A nanobody against the type III secretion chaperone SycN

The binder covers a patch of Pseudoalteromonas SycN made of two helical stretches, a loop and a beta strand. Leucines and phenylalanines make much of this surface hydrophobic, with polar and charged side chains alongside them.

Target sequence: MTDWLESSLDGFLAKLGLPMQPWQSSPHLSLQFDGDITCEISVLDSQLMVSFLTPIVLSSQTQVLAYLTKMNPIHFQKGQFFRYHWYQNQAIVQLNLAHEEVTEIALEQAFTALLNESQTIKAL

Starting nanobody sequence: QVQLQESGGGLVQAGGSLRLSCAASGILSKFFGLAWYRQTPGKQRERIAIIYFGGSIDYVDSVKGRFTISRDDAKNTMYLQMNSLIPEDTAVYYCNLKRFVSHRLQDFWGRGTQVTVSS

This is the structural model for those sequences.
């Protein structure tokens, strides 16, 4: 993990009022949002992975599964792909950033886009 | 604890403008989002504008182009400039702070201010 990546991640956490993460020994952070939505940030060898997990009530699962199938794969104008998964009654929306692309602004944009998409999924 | 208080509501004719303010009793920093919501009787509270922690701003379609959310960090105050008001904008408006506490996002609310737009 490079110093610039850790600096960007720590700056991002500091803006949110969160404590510094020991990313080298603990490369995973979980954040809880309204509606039981969970954000997971994982530092991988070559990429940062940001995932939003949205629990889906039984009455909505058919509609959501159809949506996820229709949306895969998806392109953003900024050269990023959202990946869509389903796991244990949760819709998962995921974005990967190369380590050199990680900045505080890029993280904010990723969080905003993922959260908005997760809220769309939760609402159908 | 942060306490939020809205002001600037009132009665205005259609086509008019109002500016809402949200004053915080504590430091208005270290947030995920600062937002305005509105609620009409019998309906759920609707988020109409948000400033995210990185400065990105989002609006619902019904107010886009007419309403502007902003903040003044030196004054610990958030604003909502409402232009070209229509009777459908009549509602109680709430300011909202979204902040992480122990890795969980939590909402803090003001008490609301009434905006009434007459035709």
């Amino acid at each position: 993990m490079t110093d610039w990546l850790e600096s960007s991640l720590d700056g991002f956490l500091a803006k949110l009022g969160l404590p510094m993460q020991p990313w080298q020994s603990s490369p995973h952070l979980s954040l809880q949002f309204d509606g039981d939505i969970t954000c997971e940030i994982s530092v991988l060898d070559s990429q940062l992975m940001v995932s939003f997990l949205t629990p889906i009530v039984l009455s909505s699962q058919t509609q959501v599964l159809a949506y996820l199938t229709k949306m895969n794969p998806i392109h953003f104008q900024k050269g990023q792909f959202f990946r869509y998964h389903w796991y244990q009654n949760q819709a998962i929306v995921q974005l990967n950033l190369a380590h050199e692309e990680v900045t505080e602004i890029a993280l904010e944009q990723a969080f905003t886009a993922l959260l908005n998409e997760s809220q769309t999924i939760k609402a159908l | 604890q942060v306490q939020l208080q809205e002001s600037g509501g009132g009665l205005v004719q259609a086509g008019g403008s109002l500016r809402l303010s949200c004053a915080a009793s504590g430091i208005l920093s270290k947030f995920f989002g600062l937002a305005w919501y509105r609620q009409t009787p019998g309906k759920q509270r609707e988020r109409i504008a948000i400033i995210y922690f990185g400065g990105s701003i989002d609006y619902v379609d019904s107010v886009k182009g007419r309403f502007t959310i902003s903040r003044d960090d030196a004054k610990n105050t958030m604003y909502l400039q409402m232009n070209s008001l229509i009777p459908e904008d009549t509602a109680v408006y709430y300011c909202n702070l979204k902040r992480f506490v122990s890795h969980r996002l939590q909402d803090f609310w003001g008490r609301g201010t009434q905006v009434t737009v007459s035709s």

All structures here are predicted, and every verdict on binding is computed from them rather than measured. Numbering runs sequentially along each chain and follows no antibody scheme. Each variant is built on and compared with the parent sequence, meaning the best binder so far.

F100L/L105K changes two CDR3 residues. Binder Phe100 rests on target Leu16, Leu18, Leu31 and Phe33, while binder Leu105 lies against target Phe33 and shares a backbone hydrogen bond with target Gln32. There is reason to expect that the pair makes binding much weaker. The variant has no reliable modelled placement, perhaps because it both shrinks a hydrophobic anchor and brings a charge to a nonpolar surface.

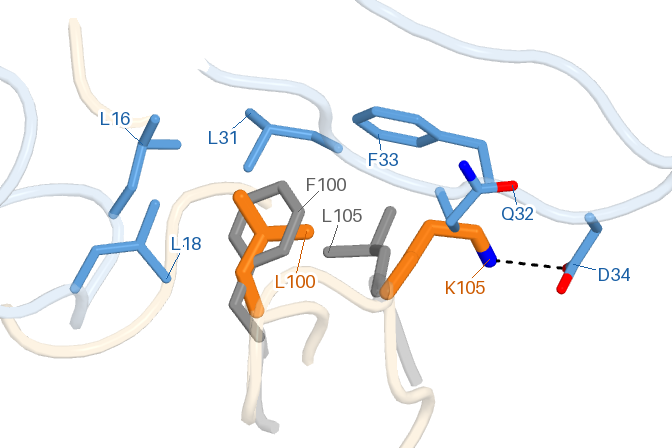
F100L/L105K near target Leu16, Leu18, Leu31 and Phe33, with old side chains in gray, new ones in orange and target residues in blue. Each close-up shows one of several predicted models, with close polar atoms joined by dashes; the discussion ignores those that don't recur across predictions.

F100N/L105V replaces the same two residues, which both touch target Phe33. It is predicted to compromise affinity severely. Again no dependable complex emerges. Polar asparagine is probably a poor partner for the target's leucines, and valine has less reach than leucine, though their effects cannot be separated.

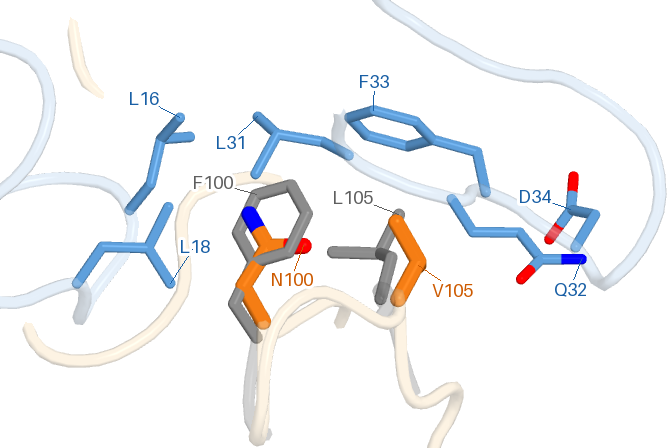
F100N/L105V near target Leu16, Leu18, Leu31 and Phe33.

F53Y/H103Y introduces two tyrosines. Binder Phe53, in CDR2, contacts target Phe12, Lys15, Leu16 and Glu108. Binder His103, in CDR3, contacts target Leu18, Leu29 and Leu31 and pairs with the backbone of target Gln32. With these replacements, the complex is expected to be less stable. Both tyrosines keep the old contacts, and binder Tyr103 adds target Pro19, so the contacts do not explain the decline.

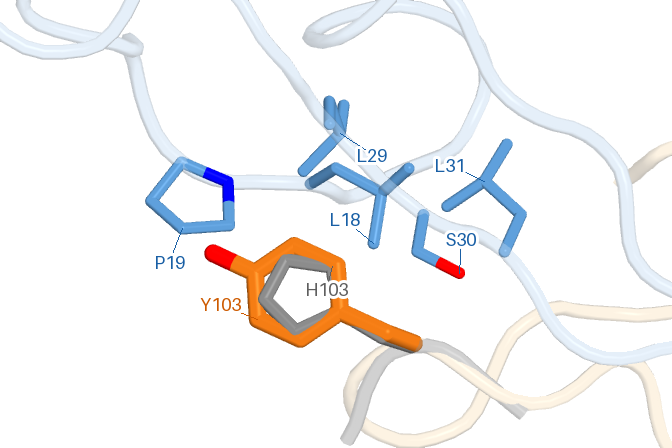
H103Y beside target Leu18, Pro19, Leu29 and Leu31.

Y52G/S56L alters CDR2, where binder Tyr52 leans on target Thr112 and hydrogen bonds to target Asn116, and binder Ser56 has no consistent partner. According to the structural model, the pair greatly decreases binding. The binder's position becomes uncertain. Glycine gives up the tyrosine's packing and hydrogen bond, a plausible cost, but the leucine may also contribute.

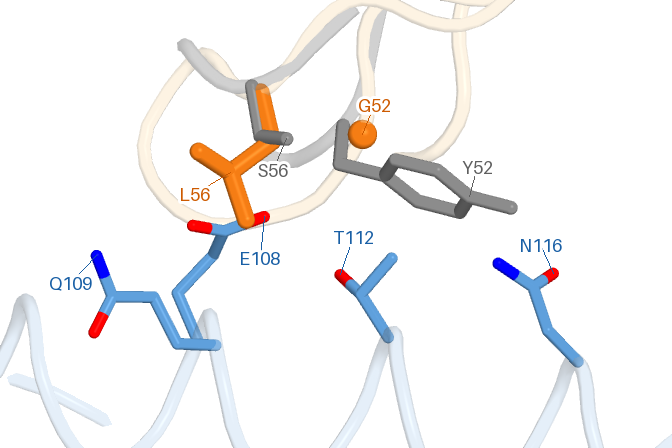
Y52G/S56L laid onto the parent's pose, near target Glu108, Gln109, Thr112 and Asn116.

K30G/H103Y combines a CDR1 replacement with the tyrosine tried earlier. Binder Lys30 hydrogen bonds to the backbone of target Ala14 and lies against target Gly17, while binder His103 sits on the target's leucines. The prediction in short: likely better binding, and this variant becomes the parent sequence. Binder Gly30 only grazes target Ala14 through Gly17, and binder Tyr103 again adds target Pro19. The larger ring may cover the hydrophobic patch more fully, and glycine may let CDR1 settle, but neither replacement is tested alone.

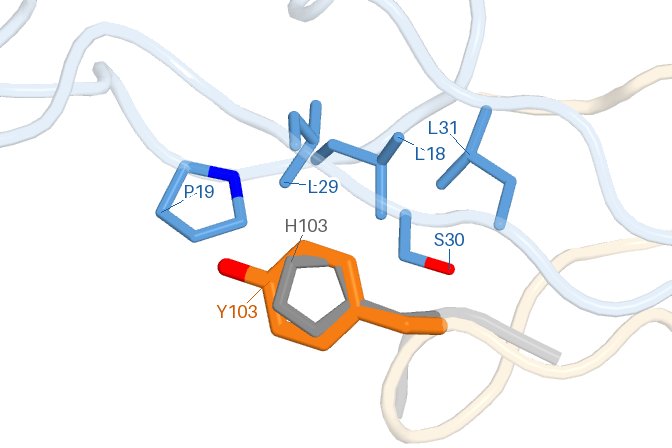
H103Y with target Leu18, Pro19, Leu29, Ser30 and Leu31.

F100W/Y103F exchanges aromatic rings in CDR3. Binder Phe100 now touches target Leu16, Leu31 and Phe33, and binder Tyr103 covers target Leu18, Pro19, Leu29 and Leu31. Predicted binding is far worse than that of the parent sequence, with no trustworthy pose. Tryptophan may be too bulky for the site, although loss of the tyrosine hydroxyl could matter too.

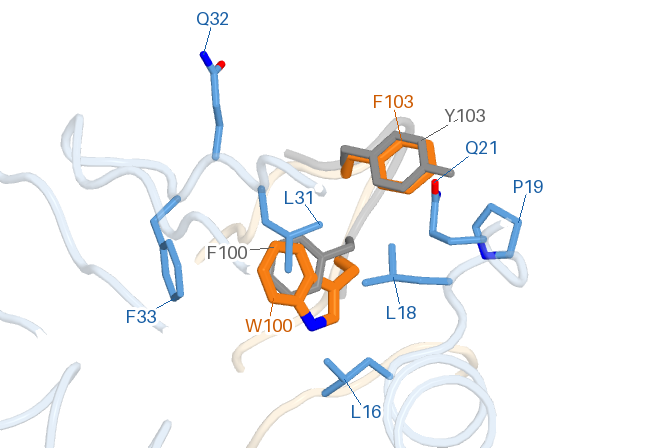
F100W/Y103F near target Leu16, Leu18, Pro19, Leu31 and Phe33.

G30K/F53P restores the lysine where binder Gly30 skims the target, and replaces binder Phe53, now set against target Phe12, Leu16, Glu108 and Phe111. Much weaker binding is to be expected. The binder shifts: its Lys30 forms a salt bridge with target Glu108, its Pro53 merely brushes target Leu115, Asn116 and Gln119, and its Tyr103 hydrogen bonds to target Gln21. These polar gains apparently cannot make up for losing the ring packed against the helices.

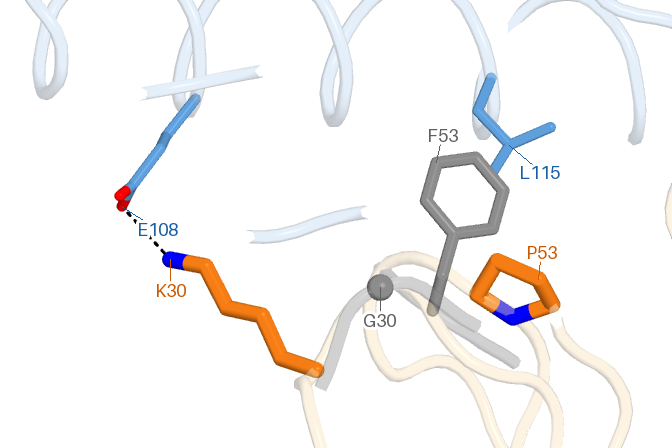
G30K/F53P near target Glu108 and Leu115, with the old binder laid onto the new pose.

F32I/R104I involves binder Phe32, a CDR1 residue touching target Leu16, Phe33, Phe111 and Leu115, and binder Arg104, a CDR3 residue lying along target Gln32. The pair is computed to compromise affinity heavily, and no convincing arrangement is found. Isoleucine, which branches next to the backbone, may fit the hydrophobic site poorly, or the arginine's contact may be missed.

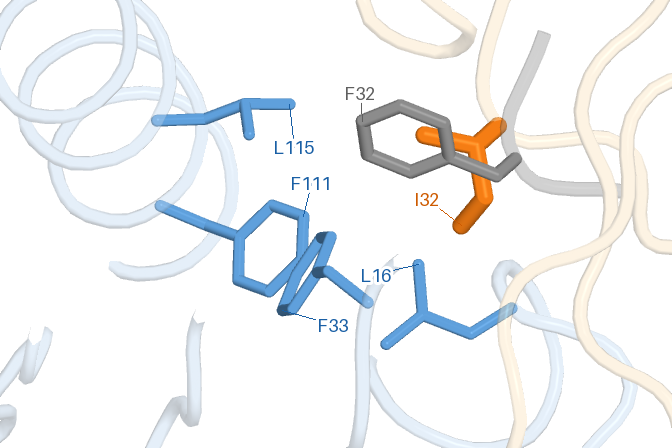
F32I among target Leu16, Phe33, Phe111 and Leu115.

F32L/F53T replaces two binder phenylalanines that both contact target Leu16 and Phe111. Assuming the binder acquires both replacements, the complex is predicted to be far less stable. The variant cannot be placed with confidence. Removing both rings at once probably leaves too little nonpolar bulk against the helices.

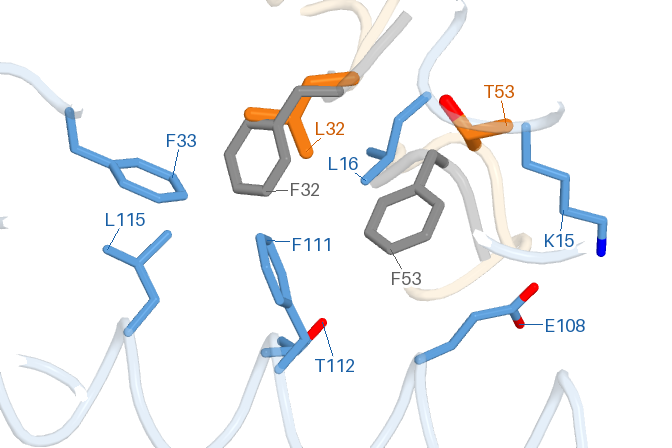
F32L/F53T laid onto the parent's pose, near target Lys15, Leu16, Phe33, Phe111 and Leu115.

F53V/G54F moves the CDR2 phenylalanine along by one position. Binder Phe53 contacts target Phe12, Leu16, Glu108 and Phe111, whereas binder Gly54 just reaches target Glu108. In the structural model this increases binding, and both replacements are carried forward. Binder Phe54 takes over the old ring's partners and, like binder Val53, touches target Lys15. Binder Tyr52 gains target Leu115, although binder Phe32 loses target Leu16 and binder Phe31 loses a backbone hydrogen bond to target Lys15. The ring may enter the same site at a better angle from its new position.

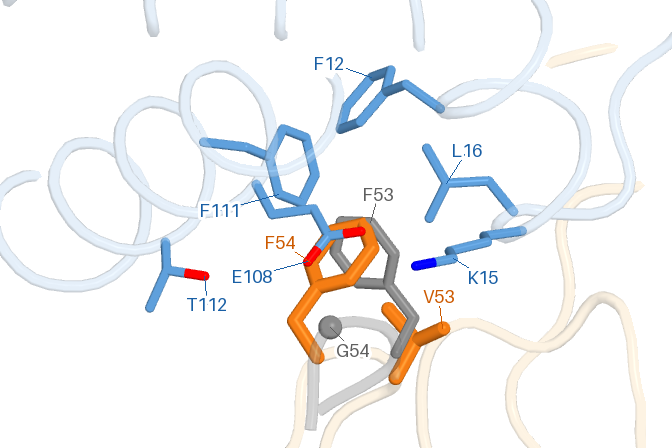
F53V/G54F against target Phe12, Lys15, Leu16, Glu108 and Phe111.

F31Y/S56L enlarges two lightly engaged residues: binder Phe31 in CDR1 grazes target Lys15 and Leu16, and binder Ser56 grazes target Thr112. The short version of the prediction: likely much worse binding. Binder Tyr31 keeps only a faint contact with target Lys15, binder Leu56 settles on target Thr112, and binder Tyr103 gains a hydrogen bond to target Gln21. These modest differences do not account for so large a drop.

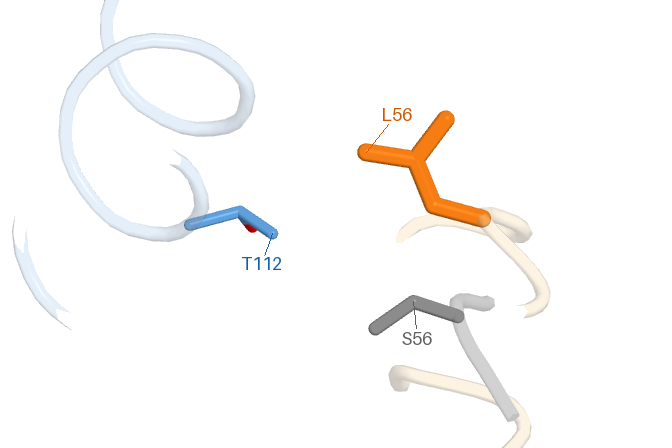
S56L beside target Thr112.

F54Y/L105F changes binder Phe54, which sits among target Phe12, Lys15, Leu16, Glu108 and Phe111, and binder Leu105, next to target Gln32 and Phe33. Computed binding falls far below that of the parent sequence, and the pose is unresolved. A hydroxyl may be hard to bury against the helices, or the larger CDR3 side chain may disturb backbone pairing with the strand.

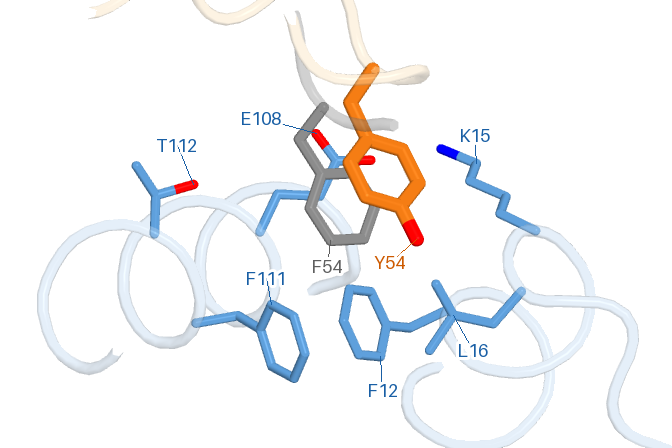
F54Y among target Phe12, Lys15, Leu16, Glu108 and Phe111.

S56N/D58E makes two conservative CDR2 replacements. Binder Ser56 lightly touches target Thr112, and binder Asp58 has no lasting contact. There is reason to expect binding that is neither stronger nor weaker, and the parent sequence stays. Binder Asn56 skims target Thr112 and Asn116, and binder Glu58 skims target Asn116 and Gln119, contacts probably too slight to matter.

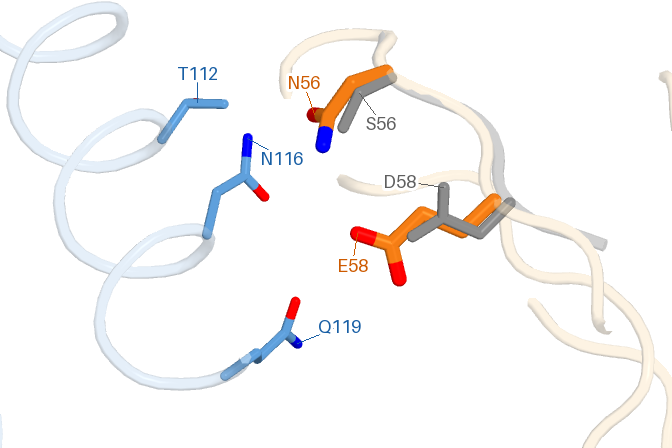
S56N/D58E near target Thr112, Asn116 and Gln119.

Y52V/V53Y swaps two CDR2 neighbors. Binder Tyr52 now rests on target Leu115 and hydrogen bonds to target Gln119, while binder Val53 touches target Lys15. The swap sharply lowers predicted affinity. Binder Val52 has no regular partner, and binder Tyr53 contacts target Lys15, which binder Phe54 loses. Binder Tyr103 gains a hydrogen bond to target Gln21. The relocated tyrosine seemingly cannot replace the original one's hold on the helix.

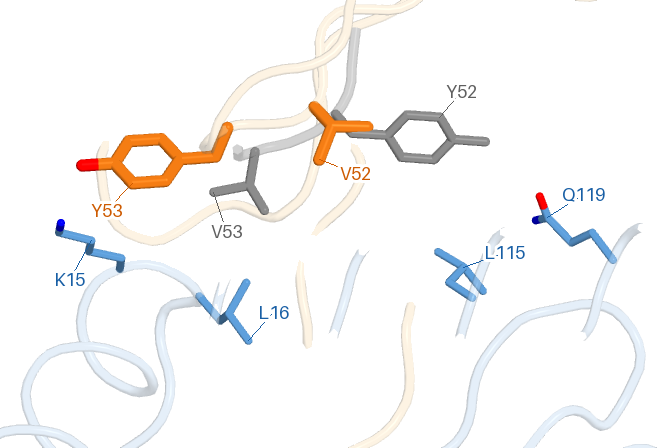
Y52V/V53Y near target Lys15, Leu16, Leu115 and Gln119.

G30F/L105W places aromatic side chains at binder Gly30, which grazes target Ala14 through Gly17, and binder Leu105, which adjoins target Gln32 and Phe33. With both in place, the complex is expected to be much less stable. No clear binding mode emerges, and crowding at either position is a plausible cause.

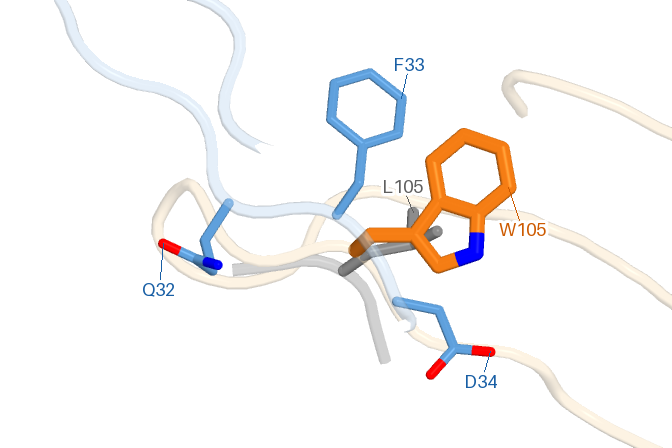
L105W beside target Gln32, Phe33 and Asp34.

F32L/D58Q replaces binder Phe32, now against target Phe33, Phe111 and Leu115, and binder Asp58, which lacks a stable partner. According to the structural model, binding increases, and the variant becomes the parent sequence. Binder Leu32 contacts target Leu16 and Phe111, and binder Gln58 hydrogen bonds to target Asn116. Binder Phe31 regains its backbone bond to target Lys15, while binder Val53 loses its contact there. The added hydrogen bonds may underlie the gain. F32L also appears in the poorly rated F32L/F53T, which suggests that its effect depends on its companions, such as a ring in CDR2.

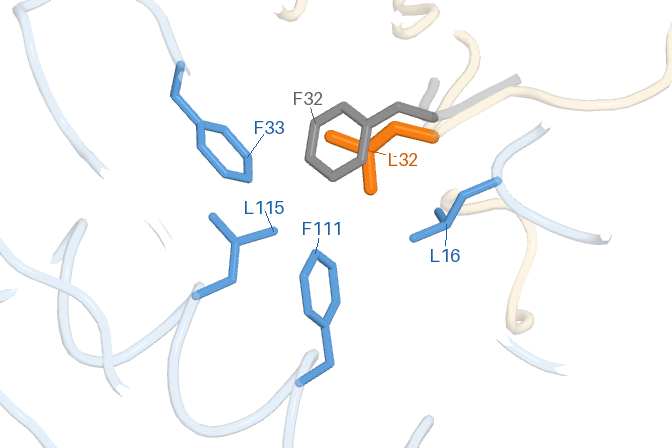
F32L among target Leu16, Phe33, Phe111 and Leu115.

The best design overall carries K30G/F32L/F53V/G54F/D58Q/H103Y. It is predicted to bind far better than the starting nanobody, through a confidently modelled interface.

Final sequence: QVQLQESGGGLVQAGGSLRLSCAASGILSGFLGLAWYRQTPGKQRERIAIIYVFGSIQYVDSVKGRFTISRDDAKNTMYLQMNSLIPEDTAVYYCNLKRFVSYRLQDFWGRGTQVTVSS

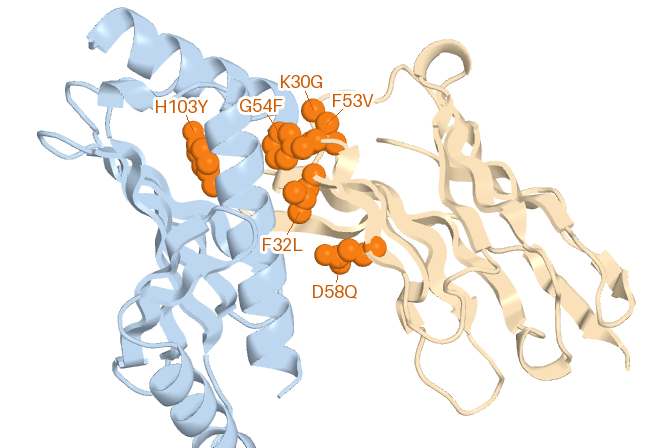
The whole final complex, with the target in pale blue, the binder in pale orange and side chains that differ from the start as orange spheres.

The predictions favor a binder that covers SycN's hydrophobic patch with closely sized side chains. Against the helices, they favor a CDR2 phenylalanine on target Phe12, Leu16 and Phe111, best seen at binder position 54 with valine at 53. Binder position 32 suits leucine or phenylalanine. Binder Tyr52 and Gln58 supply hydrogen bonds to target Gln119 and Asn116, and the better designs have glycine at binder position 30. Along the strand and loop, the favored binder residues are Phe100, Tyr103 and Leu105, which provide hydrophobic packing while the latter two pair with the backbone of target Gln32.

Because every variant carries two replacements, advice on single positions is tentative. The predictions disfavor removing the CDR2 phenylalanine without a substitute, shrinking binder Tyr52, placing leucine at binder position 56, and changing the size or polarity of binder Phe100 and Leu105. They also give no support to trading hydrophobic packing for an extra salt bridge or hydrogen bond.